# Editing a minibinder against molybdenum cofactor guanylyltransferase

The target was molybdenum cofactor guanylyltransferase from *Corynebacterium*.

Target sequence: MPGTESFATPDTDFRCDAIVLAGGESRRMGADKAQVRIGEHTMIDLCLAELQTQPTVGRVVVVTPKDLSVPPSVCVTCESPPYGGPVAGIEAGLASLQATDADARSFSTENDFVFVTAVDAPFTSRLLEALWHKWQQIDLEVETTSQSTGVVVVDGEPLCALWRKGELARALQRLPSTRNVSVRRLIREASATPIQLTSAKQHWCAQDYDTPADVAQLRARLLGDVAAE

Starting binder sequence: SEEEREREELRIMEEVREEARRLWRELGDSEEAKERIREFMRSKGVDVREVRVNFYNGYLYVMFEFNDDPLIVIVKKQ

Modelled complex:
């Protein structure tokens, strides 16, 4: 059986924390995106269930002004005042992670990366392998070229991005304000390296679900929430 | 055809739901239950890929791709 190495793969290569933007209403749906129902489940349920299957994901911070029902292992925060837009939300999520880093002292190098995503695209964590593969290529090239990258991002999808944590902090600090700022503007404050989605599989991993028609498509892919009751 | 594909997807989702429920009842919230479900999914052939099994908030999620389409089966704990 070829295709995998016969010796141990380094177990410490890649770990990240995650920031999930879950605050906001869809104008097209007229509802809170995180609480849109897919059967008995919500968009945030799907997103978190997906993230929790990723062995490379450590801490998860959900950014929302709402009182969402999430597992106790998931941190919830919000920018102050609420409704500051996506970059203010990312800032609040990062601040939550950094507060925990200070408490633990020496673990920050273990989770040097932060995955930034949004609740309306619940399958993006499946793209972490592709984002990380690109980071591995960049790290090899930096050794020879002195070039650096602060974020690897899916081209055209600014909320599907794997940031080096320190560079995310610096990019936020370069902005005069984080409120009412687009994620594309934040990305412009960093050296960004895009990846291209090359397959139908990758495209559906990045799909967002913003309209009732989108949500209907998602419901059609799901069989569940029926118990033997 | 598209209709044949949809029927086949529903059939496999129903099979997965039935077997995942049985294994979950037998083995509980365990790594063995997850591995047994993954073994069952492998028996469905090469058309089933990227199987992920998670216990989340009182539910069992079996997420997979069938012929490159993402499918999700969710079983409520009973």
């Amino acid at each position: 059986m070829p295709g995998t190495e016969s010796f141990a793969t380094p177990d410490t290569d890649f770990r990240c924390d995650a920031i999930v933007l879950a605050g906001g209403e869809s104008r097209r749906m007229g509802a809170d995106k995180a609480q849109v129902r897919i059967g008995e489940h919500t968009m945030i349920d799907l997103c978190l269930a997906e993230l929790q299957t990723q062995p490379t994901v450590g801490r998860v911070v959900v950014v929302t002004p709402k009182d969402l029902s999430v597992p106790p292992s998931v941190c919830v925060t919000c920018e102050s005042p609420p409704y500051g837009g996506p970059v203010a939300g990312i800032e609040a999520g990062l601040a939550s992670l950094q507060a925990t880093d200070a408490d633990a002292r020496s673990f920050s190098t273990e989770n040097d990366f932060v995955f930034v995503t949004a609740v309306d695209a619940p399958f993006t964590s499946r793209l972490l392998e592709a984002l990380w593969h690109k980071w591995q290529q960049i790290d090899l090239e930096v050794e020879t070229t002195s070039q650096s990258t602060g974020v690897v991002v899916v081209d055209g999808e600014p909320l599907c991005a794997l940031w080096r944590k320190g560079e995310l902090a610096r990019a936020l600090q370069r902005l005069p304000s984080t409120r009412n700022v687009s994620v594309r503007r934040l990305i412009r404050e960093a050296s960004a390296t895009p990846i291209q989605l090359t397959s139908a599989k990758q495209h559906w991993c990045a799909q967002d679900y913003d309209t009732p028609a989108d949500v209907a498509q998602l419901r059609a892919r799901l069989l569940g929430d029926v118990a033997a009751e | 055809s598209e209709e044949e594909r949809e029927r086949e997807e529903l059939r496999i989702m129903e099979e997965v739901r039935e077997e995942a429920r049985r294994l979950w009842r037998e083995l509980g919230d365990s790594e063995e239950a997850k591995e047994r479900i993954r073994e069952f999914m492998r028996s469905k052939g090469v058309d089933v890929r990227e199987v992920r099994v998670n216990f989340y908030n009182g539910y069992l999620y079996v997420m997979f791709e069938f012929n490159d389409d993402p499918l999700i089966v969710i079983v409520k704990k009973q």

All structures and binding outcomes described here were predicted by computation rather than measured.

## p.Asn57Lys

Once p.Asn57Lys was in the sequence, predicted affinity was higher than for the starting design, the first reference. Asn57, in a binder loop, had only grazed target Asp45. Lysine formed a salt bridge with it, hydrogen-bonded to the side chain and backbone of target Ser69, and packed against target Ser69 and Pro71. Its reach and positive charge probably outweighed the loss of packing between binder Leu71 and target Arg221. This variant became the reference.

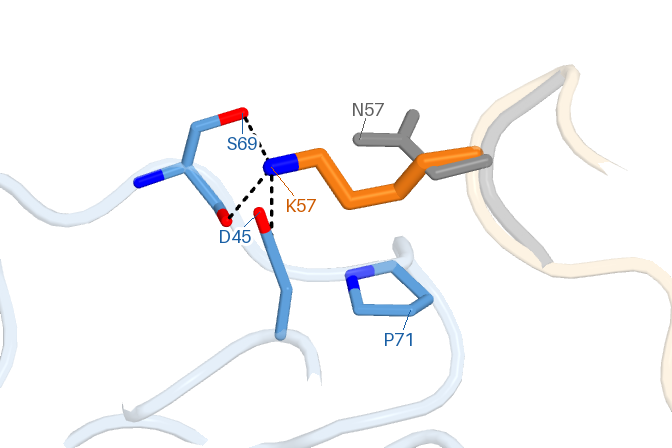
The p.Asn57Lys edit, with the old side chain in gray, the new one in orange, and target Asp45, Ser69 and Pro71 in blue. Here and below, any dashes link polar atoms that lie close in one sampled model; some don't hold up in repeat predictions, and the text doesn't count them.

## p.Val75Lys

For p.Val75Lys, predicted binding deteriorated sharply relative to the reference. Val75, in the binder's third strand, had made only marginal contact with target Asp225. The variant could not be placed reliably on the target, so no new contacts explained the result. Replacing a strand-favoring valine with a charged residue may have unsettled the binder itself. Valine was retained.

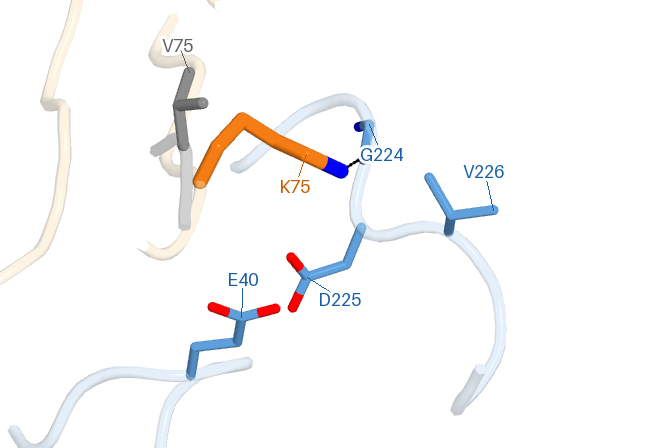
The p.Val75Lys edit with target Glu40, Gly224, Asp225 and Val226.

## p.Met13Phe

The p.Met13Phe variant was expected to bind far less tightly than the reference and was discarded. Met13, in the binder's first helix, had rested against target Leu223. Phenylalanine kept that contact and added target Gly224, but binder Arg17 lost its contacts with both, and binder Ile74 no longer packed against target Leu222. The rigid ring seemed to disturb its surroundings more than new contacts elsewhere could repay.

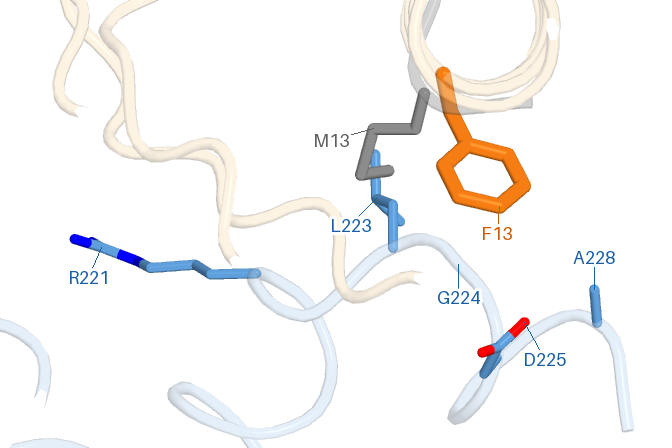
The p.Met13Phe edit with target Arg221, Leu223, Gly224 and Asp225.

## p.Asn54Ala

In the prediction, p.Asn54Ala rendered the binder stickier toward the target. Asn54, in the binder's first strand, had hydrogen-bonded to target Gln52 and the Ala49 backbone and lain against Thr53; alanine scarcely reached them. However, the backbone of binder Phe55 now bonded to Gln52, while binder Leu71 and Ile72 gained packing against target Arg221 and Leu46, respectively. A smaller side chain perhaps let the sheet settle better, although binder Glu65 lost its salt bridge to target Lys201. The edit joined p.Asn57Lys in the reference.

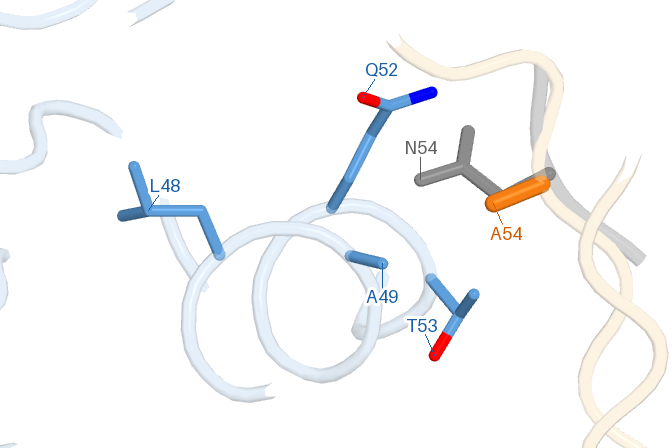
The p.Asn54Ala edit with target Leu48, Ala49, Gln52 and Thr53.

## p.Pro70Leu

Set against the reference, the p.Pro70Leu variant was modelled as a roughly equivalent binder. Pro70, in the binder's third strand, had packed against target Trp204 and Arg221. Leucine kept Trp204 and exchanged Arg221 for target Phe123, apparently an even trade. Proline stayed.

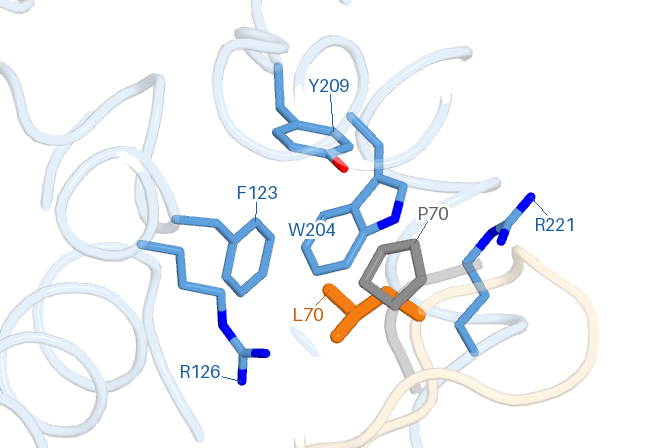
The p.Pro70Leu edit with target Phe123, Trp204 and Arg221.

## p.Asp69Gln

Next came p.Asp69Gln, which improved predicted binding. Asp69, in the binder's third strand, had both packed against target Arg221 and formed a salt bridge with it. Neutral glutamine kept only the packing, and binder Ile72 lost its contact with target Leu46. These losses did not explain the improvement. The edit was carried forward with p.Asn54Ala and p.Asn57Lys as the new reference.

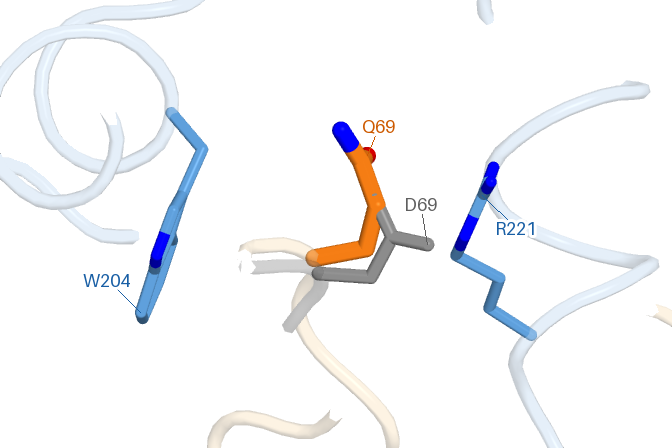
The p.Asp69Gln edit with target Trp204 and Arg221.

## p.Met13Val

With p.Met13Val in place, computed affinity was lower. In the reference, binder Met13 now spanned target Arg221, Leu222 and Leu223. The shorter valine reached only Leu223, against which binder Glu14 and Arg17 no longer packed. Taken with the phenylalanine result, this suggested that the helix needed a long, flexible side chain here. Methionine was kept.

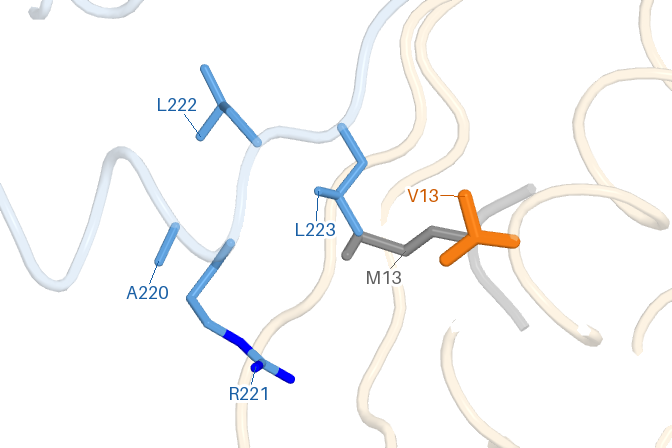
The p.Met13Val edit with target Ala220, Arg221, Leu222 and Leu223.

## p.Glu65Lys

For p.Glu65Lys, modelled binding deteriorated relative to the reference. Glu65, in the binder's second strand, had packed against target Lys201 and Trp204 and hydrogen-bonded to the latter. Lysine retained only the Trp204 packing. Its inability to accept that hydrogen bond probably mattered, and a positive charge near Lys201 may have added to the cost. The edit was dropped.

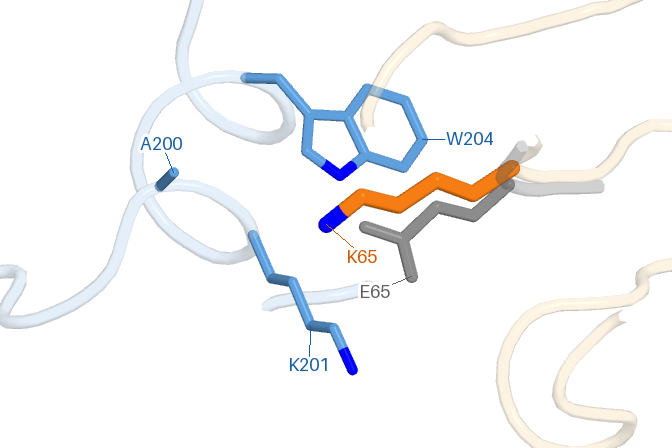
The p.Glu65Lys edit with target Ala200, Lys201 and Trp204.

## p.Glu65Met

The p.Glu65Met variant was predicted to bind less tightly than the reference. Methionine preserved the packing against target Lys201 but lost both the packing and the hydrogen bond with target Trp204. Binder Gln69 gained contact with that ring without rescuing the variant. Because an uncharged replacement also fared worse, the missing hydrogen bond seemed a better shared explanation than repulsion. Glutamate remained.

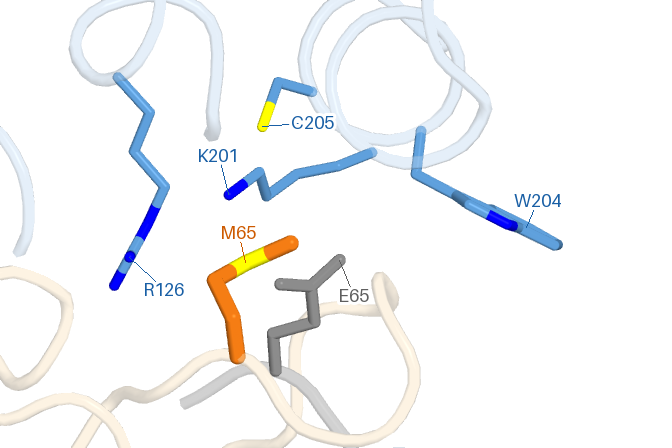
The p.Glu65Met edit with target Arg126, Lys201, Trp204 and Cys205.

## p.Val73Leu

As computed, p.Val73Leu made the binder less sticky toward the target. Val73, in the binder's third strand, had only brushed target Leu223, whereas leucine packed against it. Other contacts shifted, with losses between binder Met13 and target Arg221, binder Arg17 and the target Gly224 backbone, and binder Lys57 and target Pro71. The extra bulk may have nudged the binder out of its preferred position. Valine stayed.

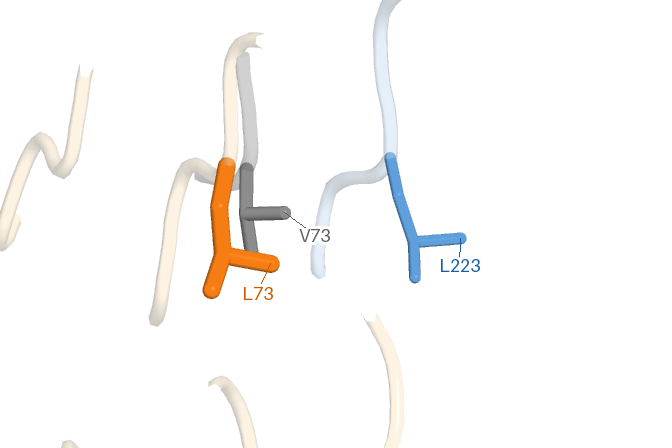
The p.Val73Leu edit with target Leu223.

## p.Arg17Met

Compared with the reference, the p.Arg17Met variant was a binder of similar predicted strength. Arg17, in the binder's first helix, had packed against target Leu223, hydrogen-bonded to the Gly224 backbone and formed a salt bridge with Asp225. Methionine lay against all three, so broader packing apparently made up for the polar bonds. The edit was not adopted.

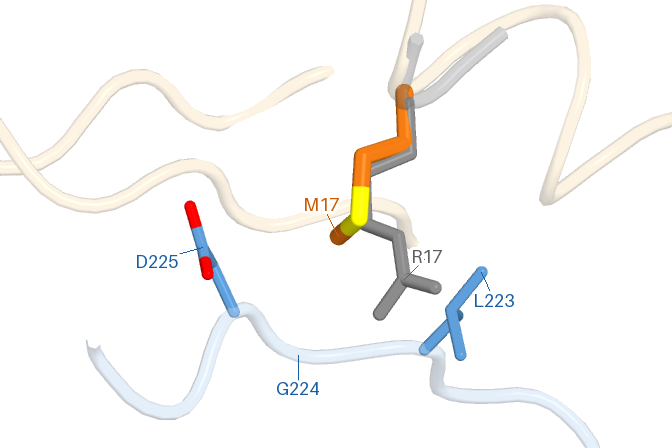
The p.Arg17Met edit with target Leu223, Gly224 and Asp225.

## p.Leu71Ala

The next edit, p.Leu71Ala, left predicted binding essentially alone. Leu71, in the binder's third strand, had leaned on target Arg221, which alanine hardly reached. Binder Met13 and Gln69 also lost their packing there, but binder Glu9 gained a salt bridge to Arg221 and the Pro70 backbone a hydrogen bond. The flexible arginine seemed to accept either arrangement. The reference was unchanged.

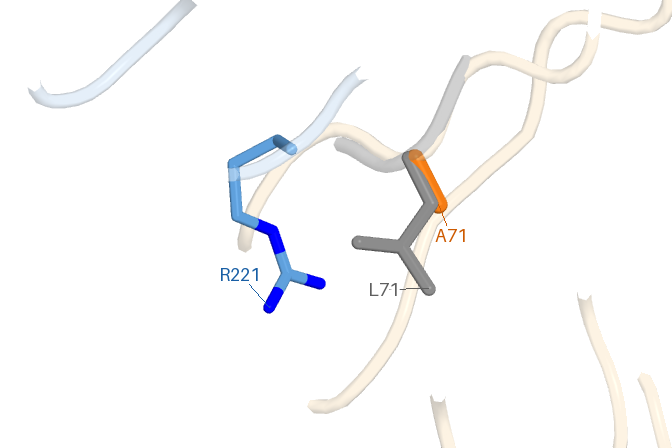
The p.Leu71Ala edit with target Arg221.

## p.Arg5Asp

Once p.Arg5Asp was introduced, expected affinity was about the same. Arg5, in the binder's first helix, had placed a positive charge near target Arg221. Aspartate removed that pairing of like charges but made no lasting target contact, suggesting that any repulsion had cost little. Arginine was retained.

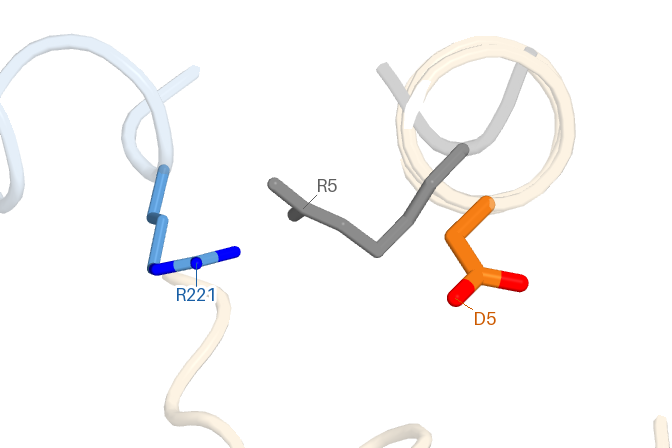
The p.Arg5Asp edit with target Arg221.

## p.Glu65Asp

For p.Glu65Asp, computed binding persisted at about the level of the reference. The shorter acid gave up glutamate's packing against target Lys201 but kept both the packing and the hydrogen bond with target Trp204. Binder Arg52 also gained a hydrogen bond to target Thr53. Alongside the lysine and methionine results, this pointed to the Trp204 hydrogen bond as the useful feature of position 65. The reference kept glutamate.

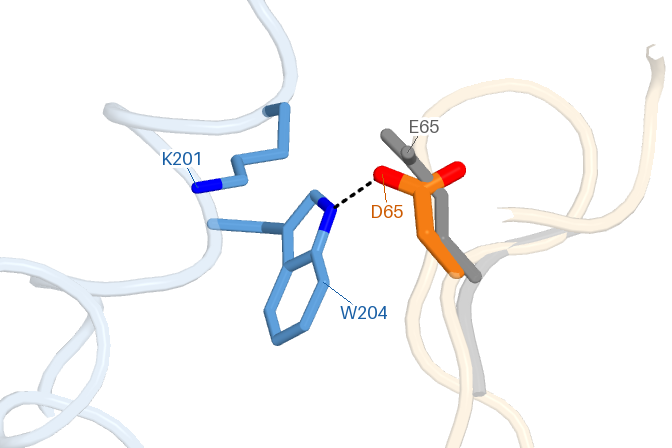
The p.Glu65Asp edit with target Lys201 and Trp204.

## p.Tyr59Ser

The p.Tyr59Ser variant was expected to bind about as well as the reference. Tyr59, in the binder's second strand, had packed against target His41, with which serine made only glancing contact. The ring appeared dispensable, perhaps because binder Tyr61 and Ile74 also engaged His41. The edit was not carried forward.

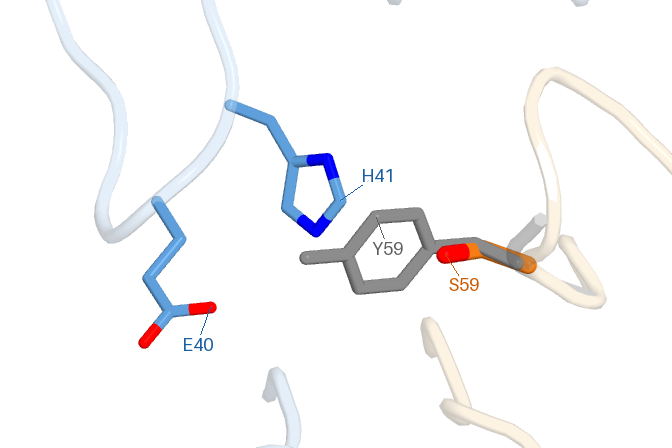
The p.Tyr59Ser edit with target Glu40 and His41.

## p.Arg21Gln

In the prediction, p.Arg21Gln rendered the binder neither appreciably more nor less sticky. Arg21, in the binder's first helix, had formed a salt bridge with target Asp225, whereas glutamine found no consistent partner. Binder Arg17 lost its hydrogen bond to the target Gly224 backbone, while binder Glu9 gained a salt bridge to target Arg221. The lost bonds were presumably either minor or offset. Arginine stayed.

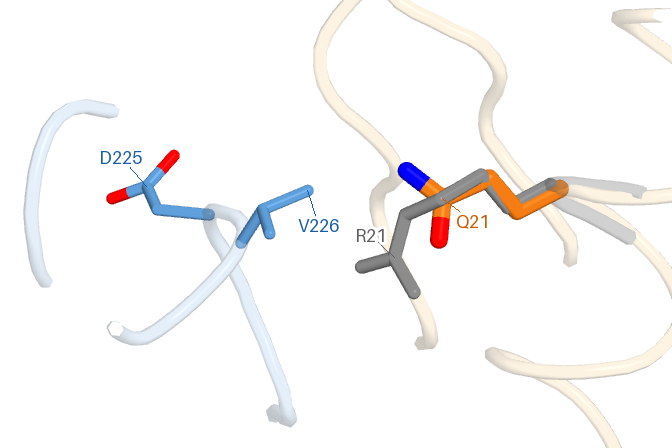
The p.Arg21Gln edit with target Asp225 and Val226.

## p.Asn54Ala/p.Asn57Lys/p.Asp69Gln

The best design overall carried p.Asn54Ala/p.Asn57Lys/p.Asp69Gln. It was predicted to bind far better than the starting design, and its interface was modelled with confidence.

Final binder sequence: SEEEREREELRIMEEVREEARRLWRELGDSEEAKERIREFMRSKGVDVREVRVAFYKGYLYVMFEFNDQPLIVIVKKQ

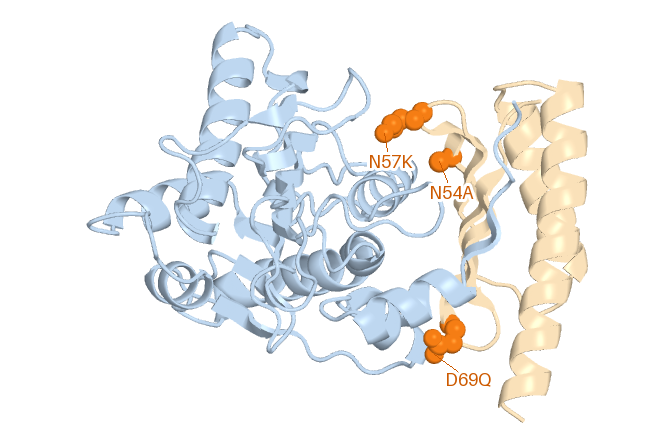
The whole final complex, with the target in pale blue, the binder in pale orange, and the side chains of binder Ala54, Lys57 and Gln69 as orange spheres.

## What the predictions favored

The modelled interface rested on the binder's third strand, where Ile72 and Ile74 made backbone hydrogen bonds along target Arg221, Leu223 and Asp225 and packed among target His41, Phe123 and Leu222. Binder Tyr56, Tyr61 and Met63 covered the target helix around Ala49. None of these binder positions was edited, so their importance was inferred from contacts alone.

Around this core, the predictions favored a long, positive side chain at binder position 57, facing target Asp45 and Ser69, and a small one at 54. They preferred glutamine to aspartate at 69, for no evident reason. They also favored flexible methionine at 13, beside target Leu223, and an acid of either length at 65 to accept a hydrogen bond from target Trp204. The individual edits tried at binder positions 5, 17, 21, 59, 70 and 71 were tolerated without benefit.

The predictions argued most strongly against lysine at 75 and phenylalanine at 13, and also against valine at 13, leucine at 73, and lysine or methionine at 65. A contact gained or lost at the edited residue was an unreliable guide by itself, and each edit was better judged across the whole interface.